The target was a bacterial FCP1 homology domain-containing protein, possibly a single domain of it.

Target sequence: MDKKPRRHPELDSGSSIDSRFRGNDSKEGMTKPTVLLDVDNTIFDREAVRKIEGKLIDANYGNGAGRRFRQIIEEVRKDVGWGDIKEASIRFARERGSSDYASALAVFLELPFSQYWRPHAKELVEYLAANFNLIIFSDGDDTFQKEKIEKLGLYKKAREVIISRSKIELFFGFSKKYHGKLIIIDDRPKVIEEAKRLLGNVITIWIKHGRHAQGYERVNADLETTDLKEVVQYLKSNHSKDY

Starting nanobody, numbered sequentially along the chain: EVQLVESGGGLVQAGDSLRLSCTASGRTSSIFATAWFRQAPGKEREFVSVIIAFLGKTDYADSVRGRFSISADSAKNTVYLQMNSLKPEDTAVYYCAVSTTLSKDSRSRPDVYDHWGQGTQVTVSS

Here is the predicted structure of the unmutated complex.
């Protein structure tokens, strides 16, 4: 079956990075630097979308329903450790005497995601996909993030999509998985700071946006900007020739 | 974390059918792709089939295309491999595997998958 010329002697270990793994390290000149690109408040205006979520629930279920739904999300987070929006939709329907959780869940899954690209974000994604090993690296609820990534077409552009509950816990594996230069583009100061500390050979790009930037004037990133066009220019000037 | 349990293996005769099940537990919402692999004695693990349910996509190795069918029951967190027209060459340990990342790498590669079941034996006698 394996018409690929590639061989992997240890097949039971799950994913790993080693020099013999032809898909990860040297296959077909895969020497391009790897970019780990955040989604929410980096290329997608999550804060703007959050403002309409409550209003849409209210429109479907009456005044105050959106506030109650948010309370239920926090109850779910306390119970299961993350804001599981499907579970929240089930509880919301149940307390209203219904087994129809799909109607409330649909509000979140049918959000107008494509209207909330940040300025120049599409250009950045196209540039990264064409010139780098592009990895979408996002925190959040599995179901909601899958829908967002599908509706924005990001899975077609990225080499890989990773949805995590804690980005920082994954960093140690990344130096093994993505050999060579890493570039991290993220809006969260703590992610940028920990990437520099934990990854070593990493270029950090901090996107100064939203409340995550409050209280941080500098994070000592290699680039700090509010403008995604500056990210493209920076990478063209400094890193696109390394492949 | 995701755990996987295969079931449904056994001894059958050539031409028979068999259905394998892979039931996932834990953080099952993190699963992007579920695949079946098989390993005959003395051979490397080979790809059999994959399903990426949220995209509505399936794929099969050429050696099983048209005879095997992969499907999912999300309510039971279970993926099935229906194996029809079984041949002695299908004799192997069958493994269920999942990937919690979505990758453009070839889905026939075992290293794309980060969680594996223990395997279930399928033996097809002539």

All structures and effects described here were computed by comparing predicted complexes, and none was measured.

Relative to the starting design, valine in place of Asp111 together with asparagine in place of Asp114 made the nanobody a far poorer predicted binder. Both aspartates sat in its CDR3 loop, and neither had a steady contact with the target, yet the mutant could not be placed with confidence. Lost contacts could not explain this. The acidic side chains may have helped shape the loop, but the effect could not be assigned to either one.

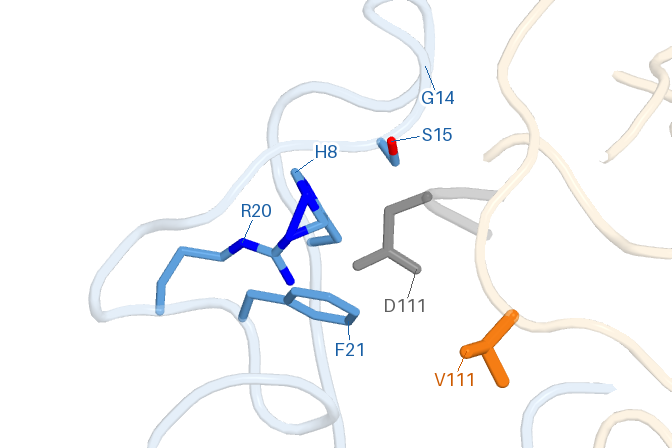
Valine in place of Asp111, overlaid on the earlier pose near target Ser15, Arg20 and Phe21, with the old side chain gray, the new one orange and target residues blue. In every panel, a dashed line is a polar contact in that particular model; the description keeps to bonds found in a majority of the models.

The mutant with tyrosine in place of Asp114 was predicted to bind far more weakly than the working design, which was still the starting sequence. Here a single mutation, exchanging a small acid for a bulky aromatic ring, was enough to leave the binding pose uncertain. A residue could evidently matter without touching the target, perhaps through its influence on CDR3.

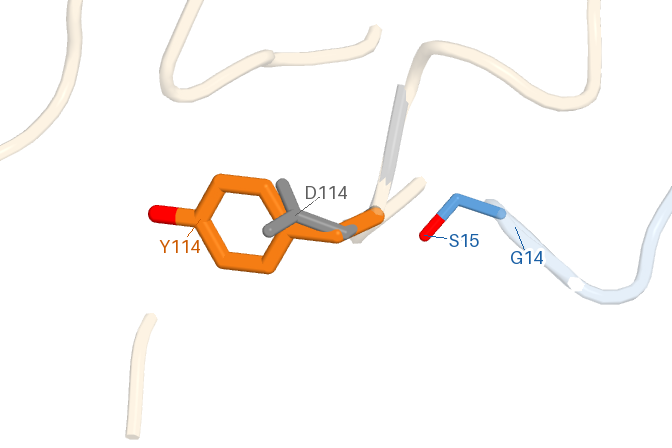
Tyrosine in place of Asp114, overlaid on the earlier pose near target Gly14 and Ser15.

With asparagine in place of Ser30, modelled engagement of the target fell sharply. This CDR1 serine had made a backbone hydrogen bond with target Asp142, and the mutant gave no reliable pose. A backbone bond might seem indifferent to the side chain, but a larger group can change how a loop lies, which may have happened here.

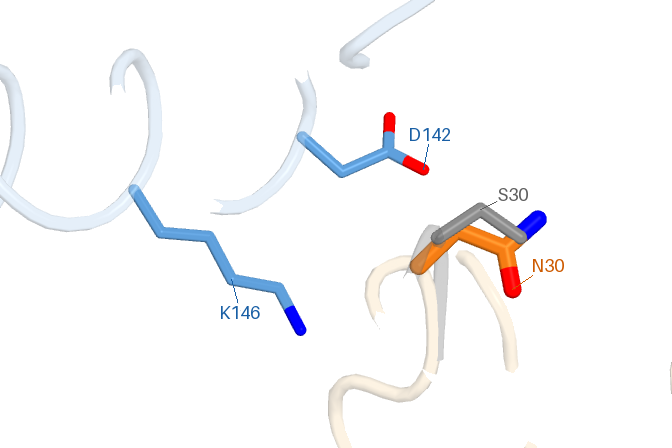
Asparagine in place of Ser30, with target Asp142 and Lys146.

Glycine in place of Ser29, combined with glutamate in place of Asp105, made the nanobody a much poorer predicted binder than the working design. In CDR1, Ser29 had rested against target Asp142, hydrogen-bonded to it and made a backbone hydrogen bond with Lys146. In CDR3, Asp105 had formed a salt bridge with target Arg159. Glycine removed a hydroxyl and added flexibility, while glutamate moved a charge farther from the backbone. Either could have accounted for the lack of a dependable pose.

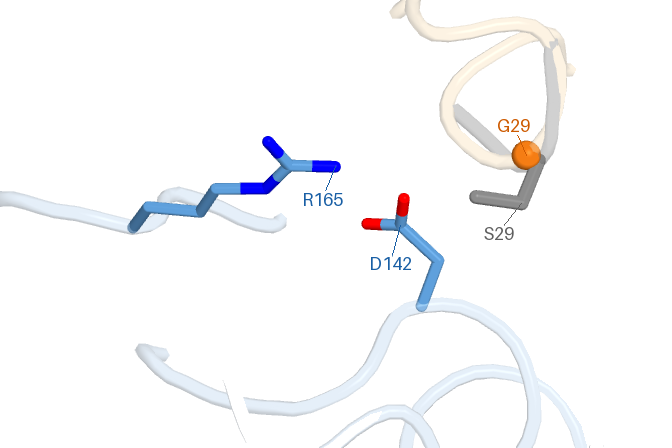
Glycine in place of Ser29, overlaid on the earlier pose beside target Asp142 and Arg165.

The mutant carrying methionine in place of Phe32 and glycine in place of Ser108 was predicted to be a far stronger binder, and it became the working design. Phe32, in CDR1, had lain against target Lys146 and Ile163. Methionine kept those contacts and also reached Val161, suggesting that a flexible hydrophobic chain fitted this patch better than a rigid ring. Position 108 in CDR3 had no steady contact before or after, although glycine could have let the loop bend differently, so the credit belonged to the pair. The pose shifted as well: the nanobody's Leu55 gained contact with target Glu150, and its Leu102 left Tyr155.

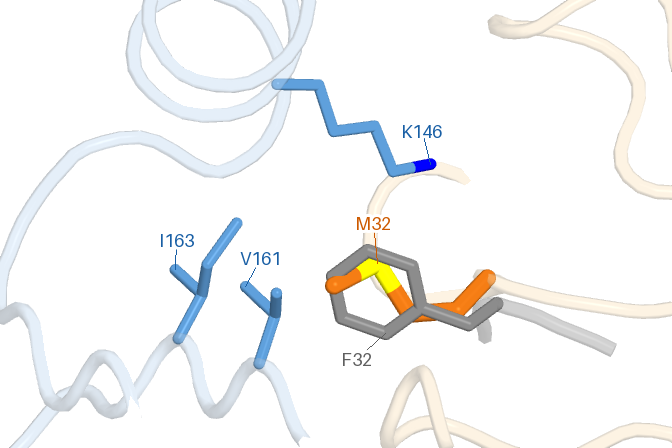
Methionine in place of Phe32, with target Lys146, Val161 and Ile163.

Methionine in place of Ile31 and tryptophan in place of Thr101 together reduced predicted engagement, and neither was kept. Position 31 in CDR1 retained its backbone hydrogen bond with target Lys146. In CDR3, tryptophan lay against target Glu160, as threonine had, and extended to Lys177. The pose moved, possibly to accommodate the large ring, but the contacts alone did not explain the decline.

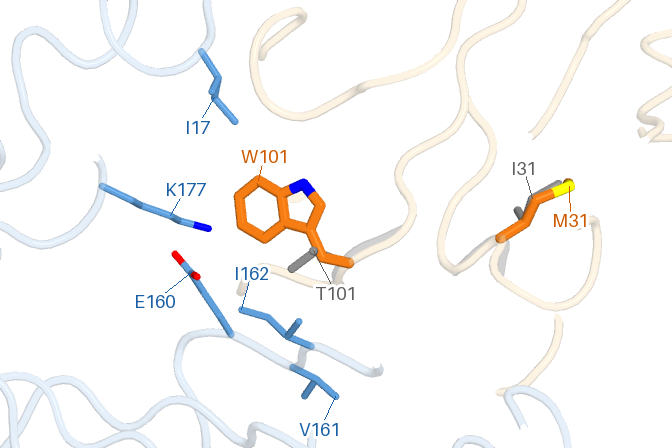
Tryptophan in place of Thr101 and methionine in place of Ile31, with the old binder overlaid on the new pose and target Glu160, Ile162 and Lys177 drawn.

Relative to the working design, glutamate in place of Asp105 on its own made the nanobody a far poorer predicted binder. The charge that had paired with target Arg159 was preserved, yet no trustworthy pose emerged. A side chain longer by just one methylene was enough, which suggested that the geometry of this part of CDR3 mattered as well as its charge.

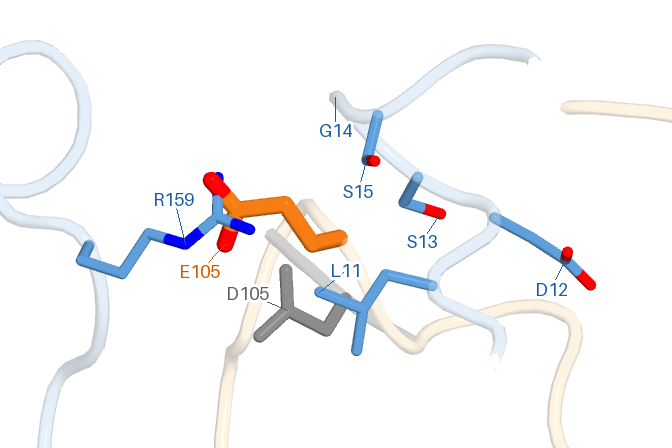
Glutamate in place of Asp105, overlaid on the earlier pose near target Asp12, Ser15 and Arg159.

The mutant with lysine in place of Asp105 was expected to bind much more weakly than the working design, and its position on the target was uncertain. Lysine put a positive charge where the partner of target Arg159 had been, so repulsion was plausible. Since glutamate had also fared badly, however, the simpler inference was that the site suited a short side chain such as aspartate.

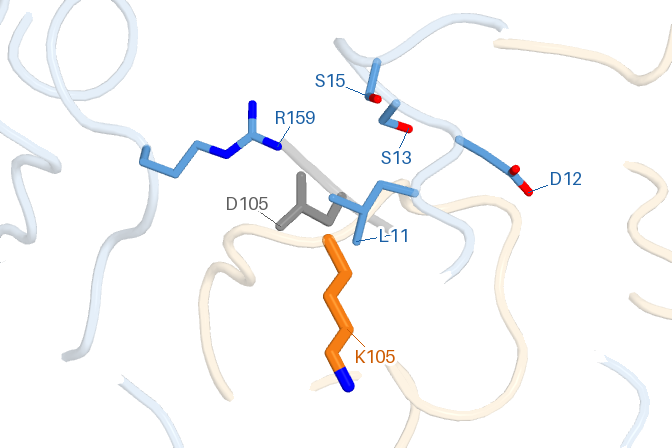
Lysine in place of Asp105, overlaid on the earlier pose near target Asp12, Ser13 and Arg159.

With arginine in place of Ser29 and tyrosine in place of Phe54, computed engagement dropped steeply, and the complex could not be modelled reliably. Arginine might in principle have paired with target Asp142, but it was much larger than the serine that had fitted against that residue. Phe54, in CDR2, lay against target Lys146 in the working design, and tyrosine added a polar hydroxyl to its ring. Crowding at either site was possible, and the two effects could not be separated.

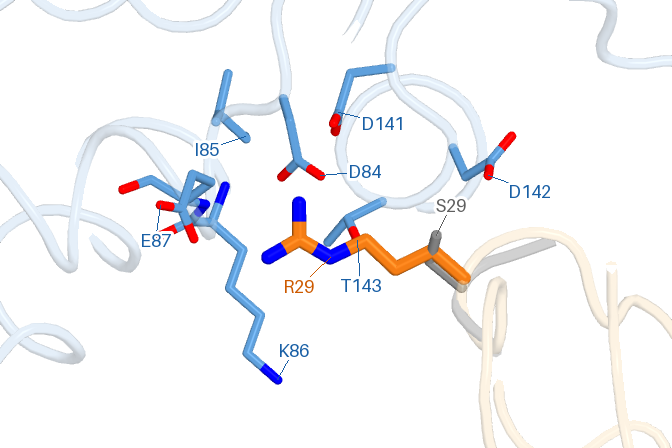
Arginine in place of Ser29, overlaid on the earlier pose near target Asp141, Asp142 and Thr143.

Glycine in place of Arg27, along with lysine in place of Ser30, made the nanobody a far poorer predicted binder, with no well-defined pose. Arg27 in CDR1 had formed a salt bridge with target Asp142 and rested against Arg165 despite their like charges. Ser30 had made its backbone hydrogen bond with the same aspartate. The mutant still offered a positive charge in this loop, but moving it to position 30 apparently did not replace the original arrangement.

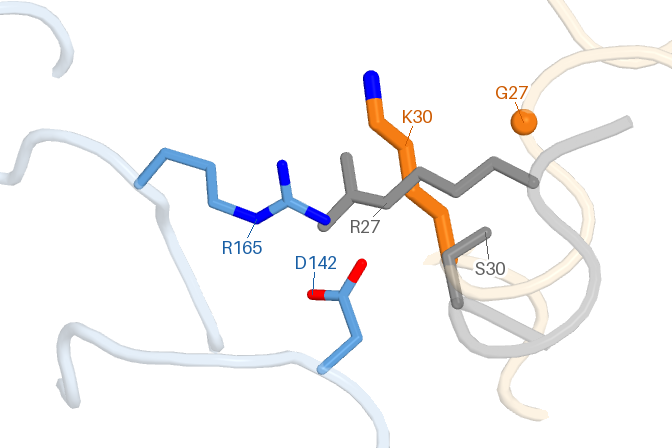
Glycine in place of Arg27 and lysine in place of Ser30, with target Asp142 and Arg165.

The mutant with only glycine in place of Arg27 was predicted to be a far weaker binder than the working design. The pose shifted, and position 27 lost all steady contact with the target. This isolated the arginine's contribution: its salt bridge with Asp142 and its packing against Arg165 seemed to outweigh any repulsion between the arginines, though glycine may also have loosened the loop.

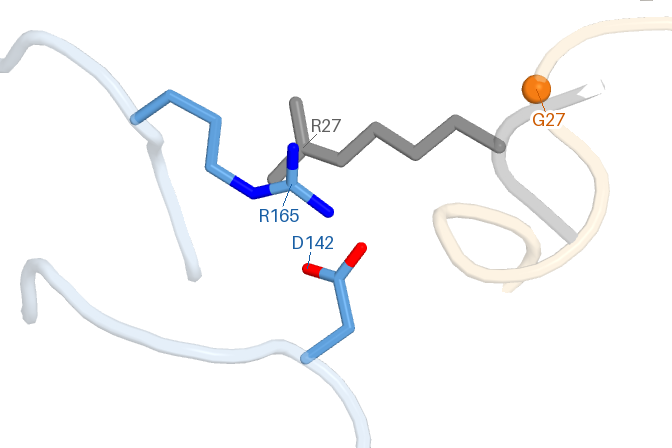
Glycine in place of Arg27, with target Asp142 and Arg165.

Methionine in place of Phe54 and isoleucine in place of Leu102 greatly reduced modelled engagement, leaving the pose unresolved. The first removed the aromatic ring beside target Lys146. The second altered a CDR3 residue that had both touched Val161, in a target strand, and hydrogen-bonded to it backbone to backbone. Isoleucine branches closer to the backbone than leucine and might have disturbed that pairing, but the loss of the ring could equally have been responsible.

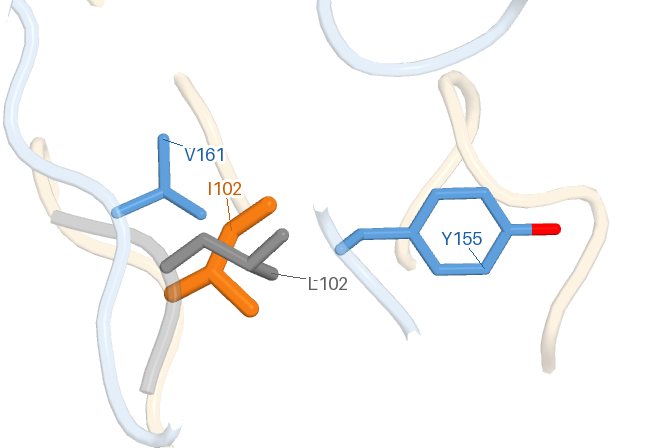
Isoleucine in place of Leu102, overlaid on the earlier pose beside target Tyr155 and Val161.

Relative to the working design, isoleucine in place of Lys104 with asparagine in place of Ser106 made the nanobody a poorer predicted binder. In a shifted pose, isoleucine retained the packing and the backbone-to-backbone hydrogen bond with target Arg159. It lost the hydrogen bond that lysine had made to the backbone of target Lys156, as a hydrocarbon side chain has no donor. That was the likelier cause, since CDR3 position 106 made no steady contact either way, although asparagine was not tested alone.

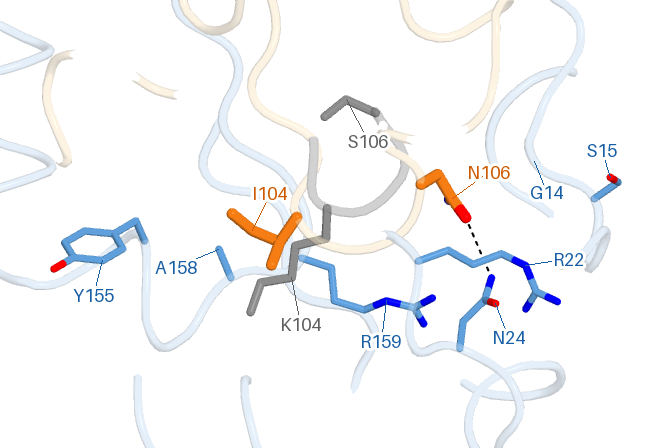
Isoleucine in place of Lys104 and asparagine in place of Ser106, with target Tyr155, Ala158 and Arg159 among the residues drawn.

The mutant with valine in place of Thr101 and tyrosine in place of Leu102 was predicted to bind more strongly, and both mutations entered the working design. Valine, similar to threonine in shape but nonpolar, kept the contact with target Glu160 and added Ile162. Tyrosine preserved the backbone pairing and packing with Val161 while spreading onto Tyr155 and Glu160. As the pose adjusted, the nanobody's Phe54 also met Tyr155. Fuller coverage of the strand and the adjoining helix probably explained the gain, though neither mutation could be credited alone.

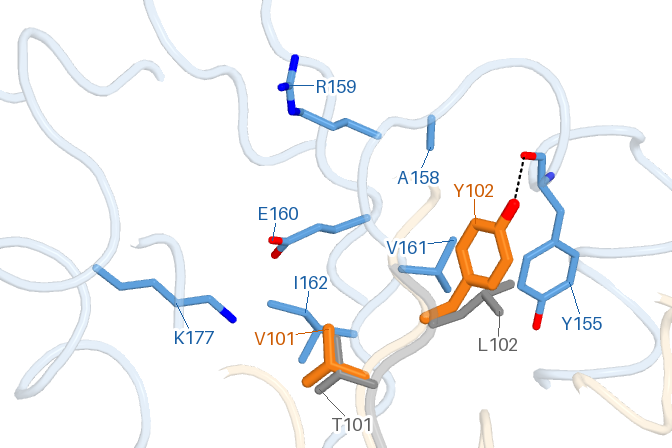
Tyrosine in place of Leu102 and valine in place of Thr101, with target Tyr155, Glu160, Val161 and Ile162.

Arginine in place of Ser106 improved predicted engagement and was carried forward. Serine had made no steady contact, whereas the long, positive arginine reached target Asp25 and formed a salt bridge. It also came close to the like charge of target Arg159, and in the shifted pose the nanobody's Asp105 lost its salt bridge with that residue. The new pairing apparently more than compensated. The earlier sensitivity of Asp105 may therefore have reflected loop shape as much as its bridge.

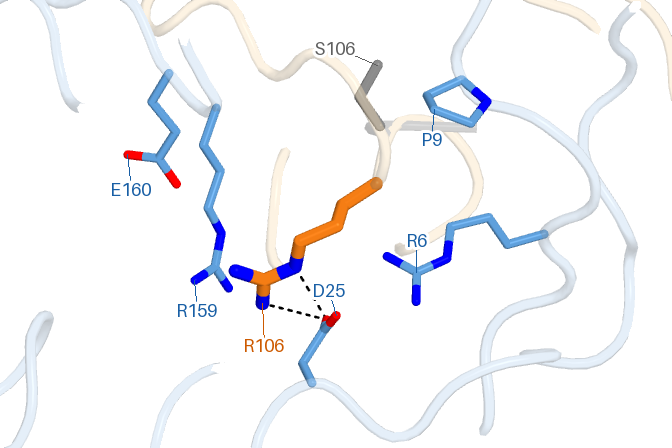
Arginine in place of Ser106, with the old binder overlaid on the new pose and target Asp25, Arg159 and Glu160 drawn.

Relative to the working design, arginine in place of Ser30 made the nanobody a poorer predicted binder. The backbone hydrogen bond with target Asp142 disappeared, and arginine only grazed Asp142 and Lys146. The pose moved and brought the nanobody's Tyr102 back against target Glu160, without making up the loss. Together with the asparagine result, this suggested that position 30 needed to stay small.

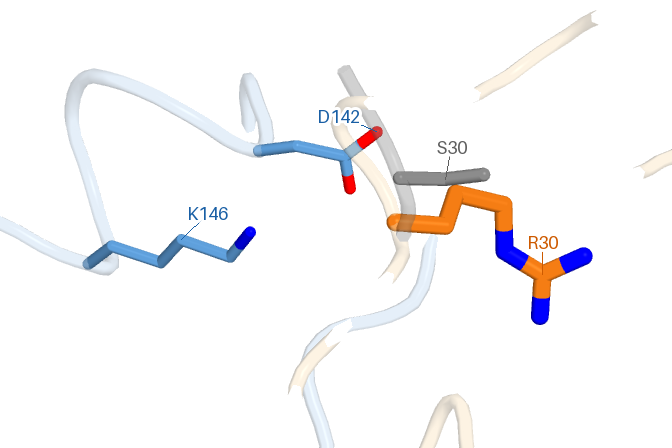
Arginine in place of Ser30, with target Asp142 and Lys146.

The best design overall carried methionine in place of Phe32, valine in place of Thr101, tyrosine in place of Leu102, arginine in place of Ser106 and glycine in place of Ser108. It had a confidently modelled interface and was predicted to bind far better than the starting nanobody.

Final sequence: EVQLVESGGGLVQAGDSLRLSCTASGRTSSIMATAWFRQAPGKEREFVSVIIAFLGKTDYADSVRGRFSISADSAKNTVYLQMNSLKPEDTAVYYCAVSTVYSKDRRGRPDVYDHWGQGTQVTVSS

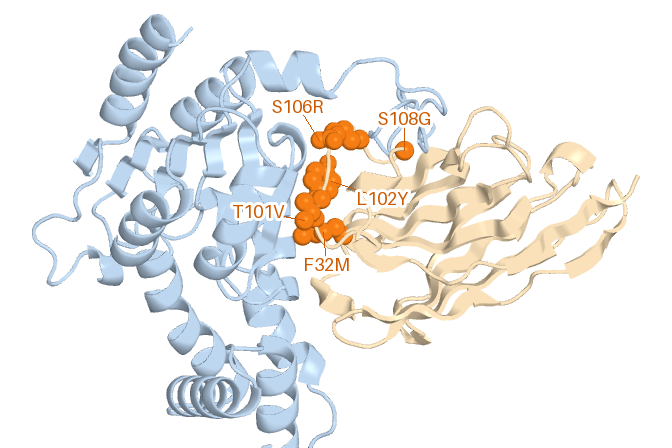
The whole final complex, with the target pale blue, the nanobody pale orange and the side chains that differ from the start as orange spheres.

The predictions favored a binder that met target Asp142 and Lys146 with a closely fitted CDR1: arginine at 27 for the salt bridge, small serines at 29 and 30, and a backbone hydrogen bond from Ile31. They favored hydrophobic and aromatic cover nearby, with Met32 against target Lys146 and Ile163, and Phe54 and Leu55 over the helical face bearing Lys146, Glu150 and Tyr155.

In CDR3, they favored a compact valine at 101 against target Glu160 and Ile162, and a tyrosine at 102 that paired with the Val161 backbone and, in the final model, hydrogen-bonded to the backbone of Tyr155. Lys104 supplied hydrogen bonds to the backbones of target Lys156 and Arg159. Arginines at 106 and 109 formed salt bridges with target Asp25, the latter also resting on Phe21. The preferences at 32, 101, 102 and 108 came from paired mutations and were less certain individually.

The predictions argued against removing Arg27, enlarging Ser30, lengthening Asp105 or putting tyrosine at 114, and more tentatively against changing Ser29, Phe54, Lys104 or Asp111. Even nanobody residues with no steady target contact were not always safe to replace.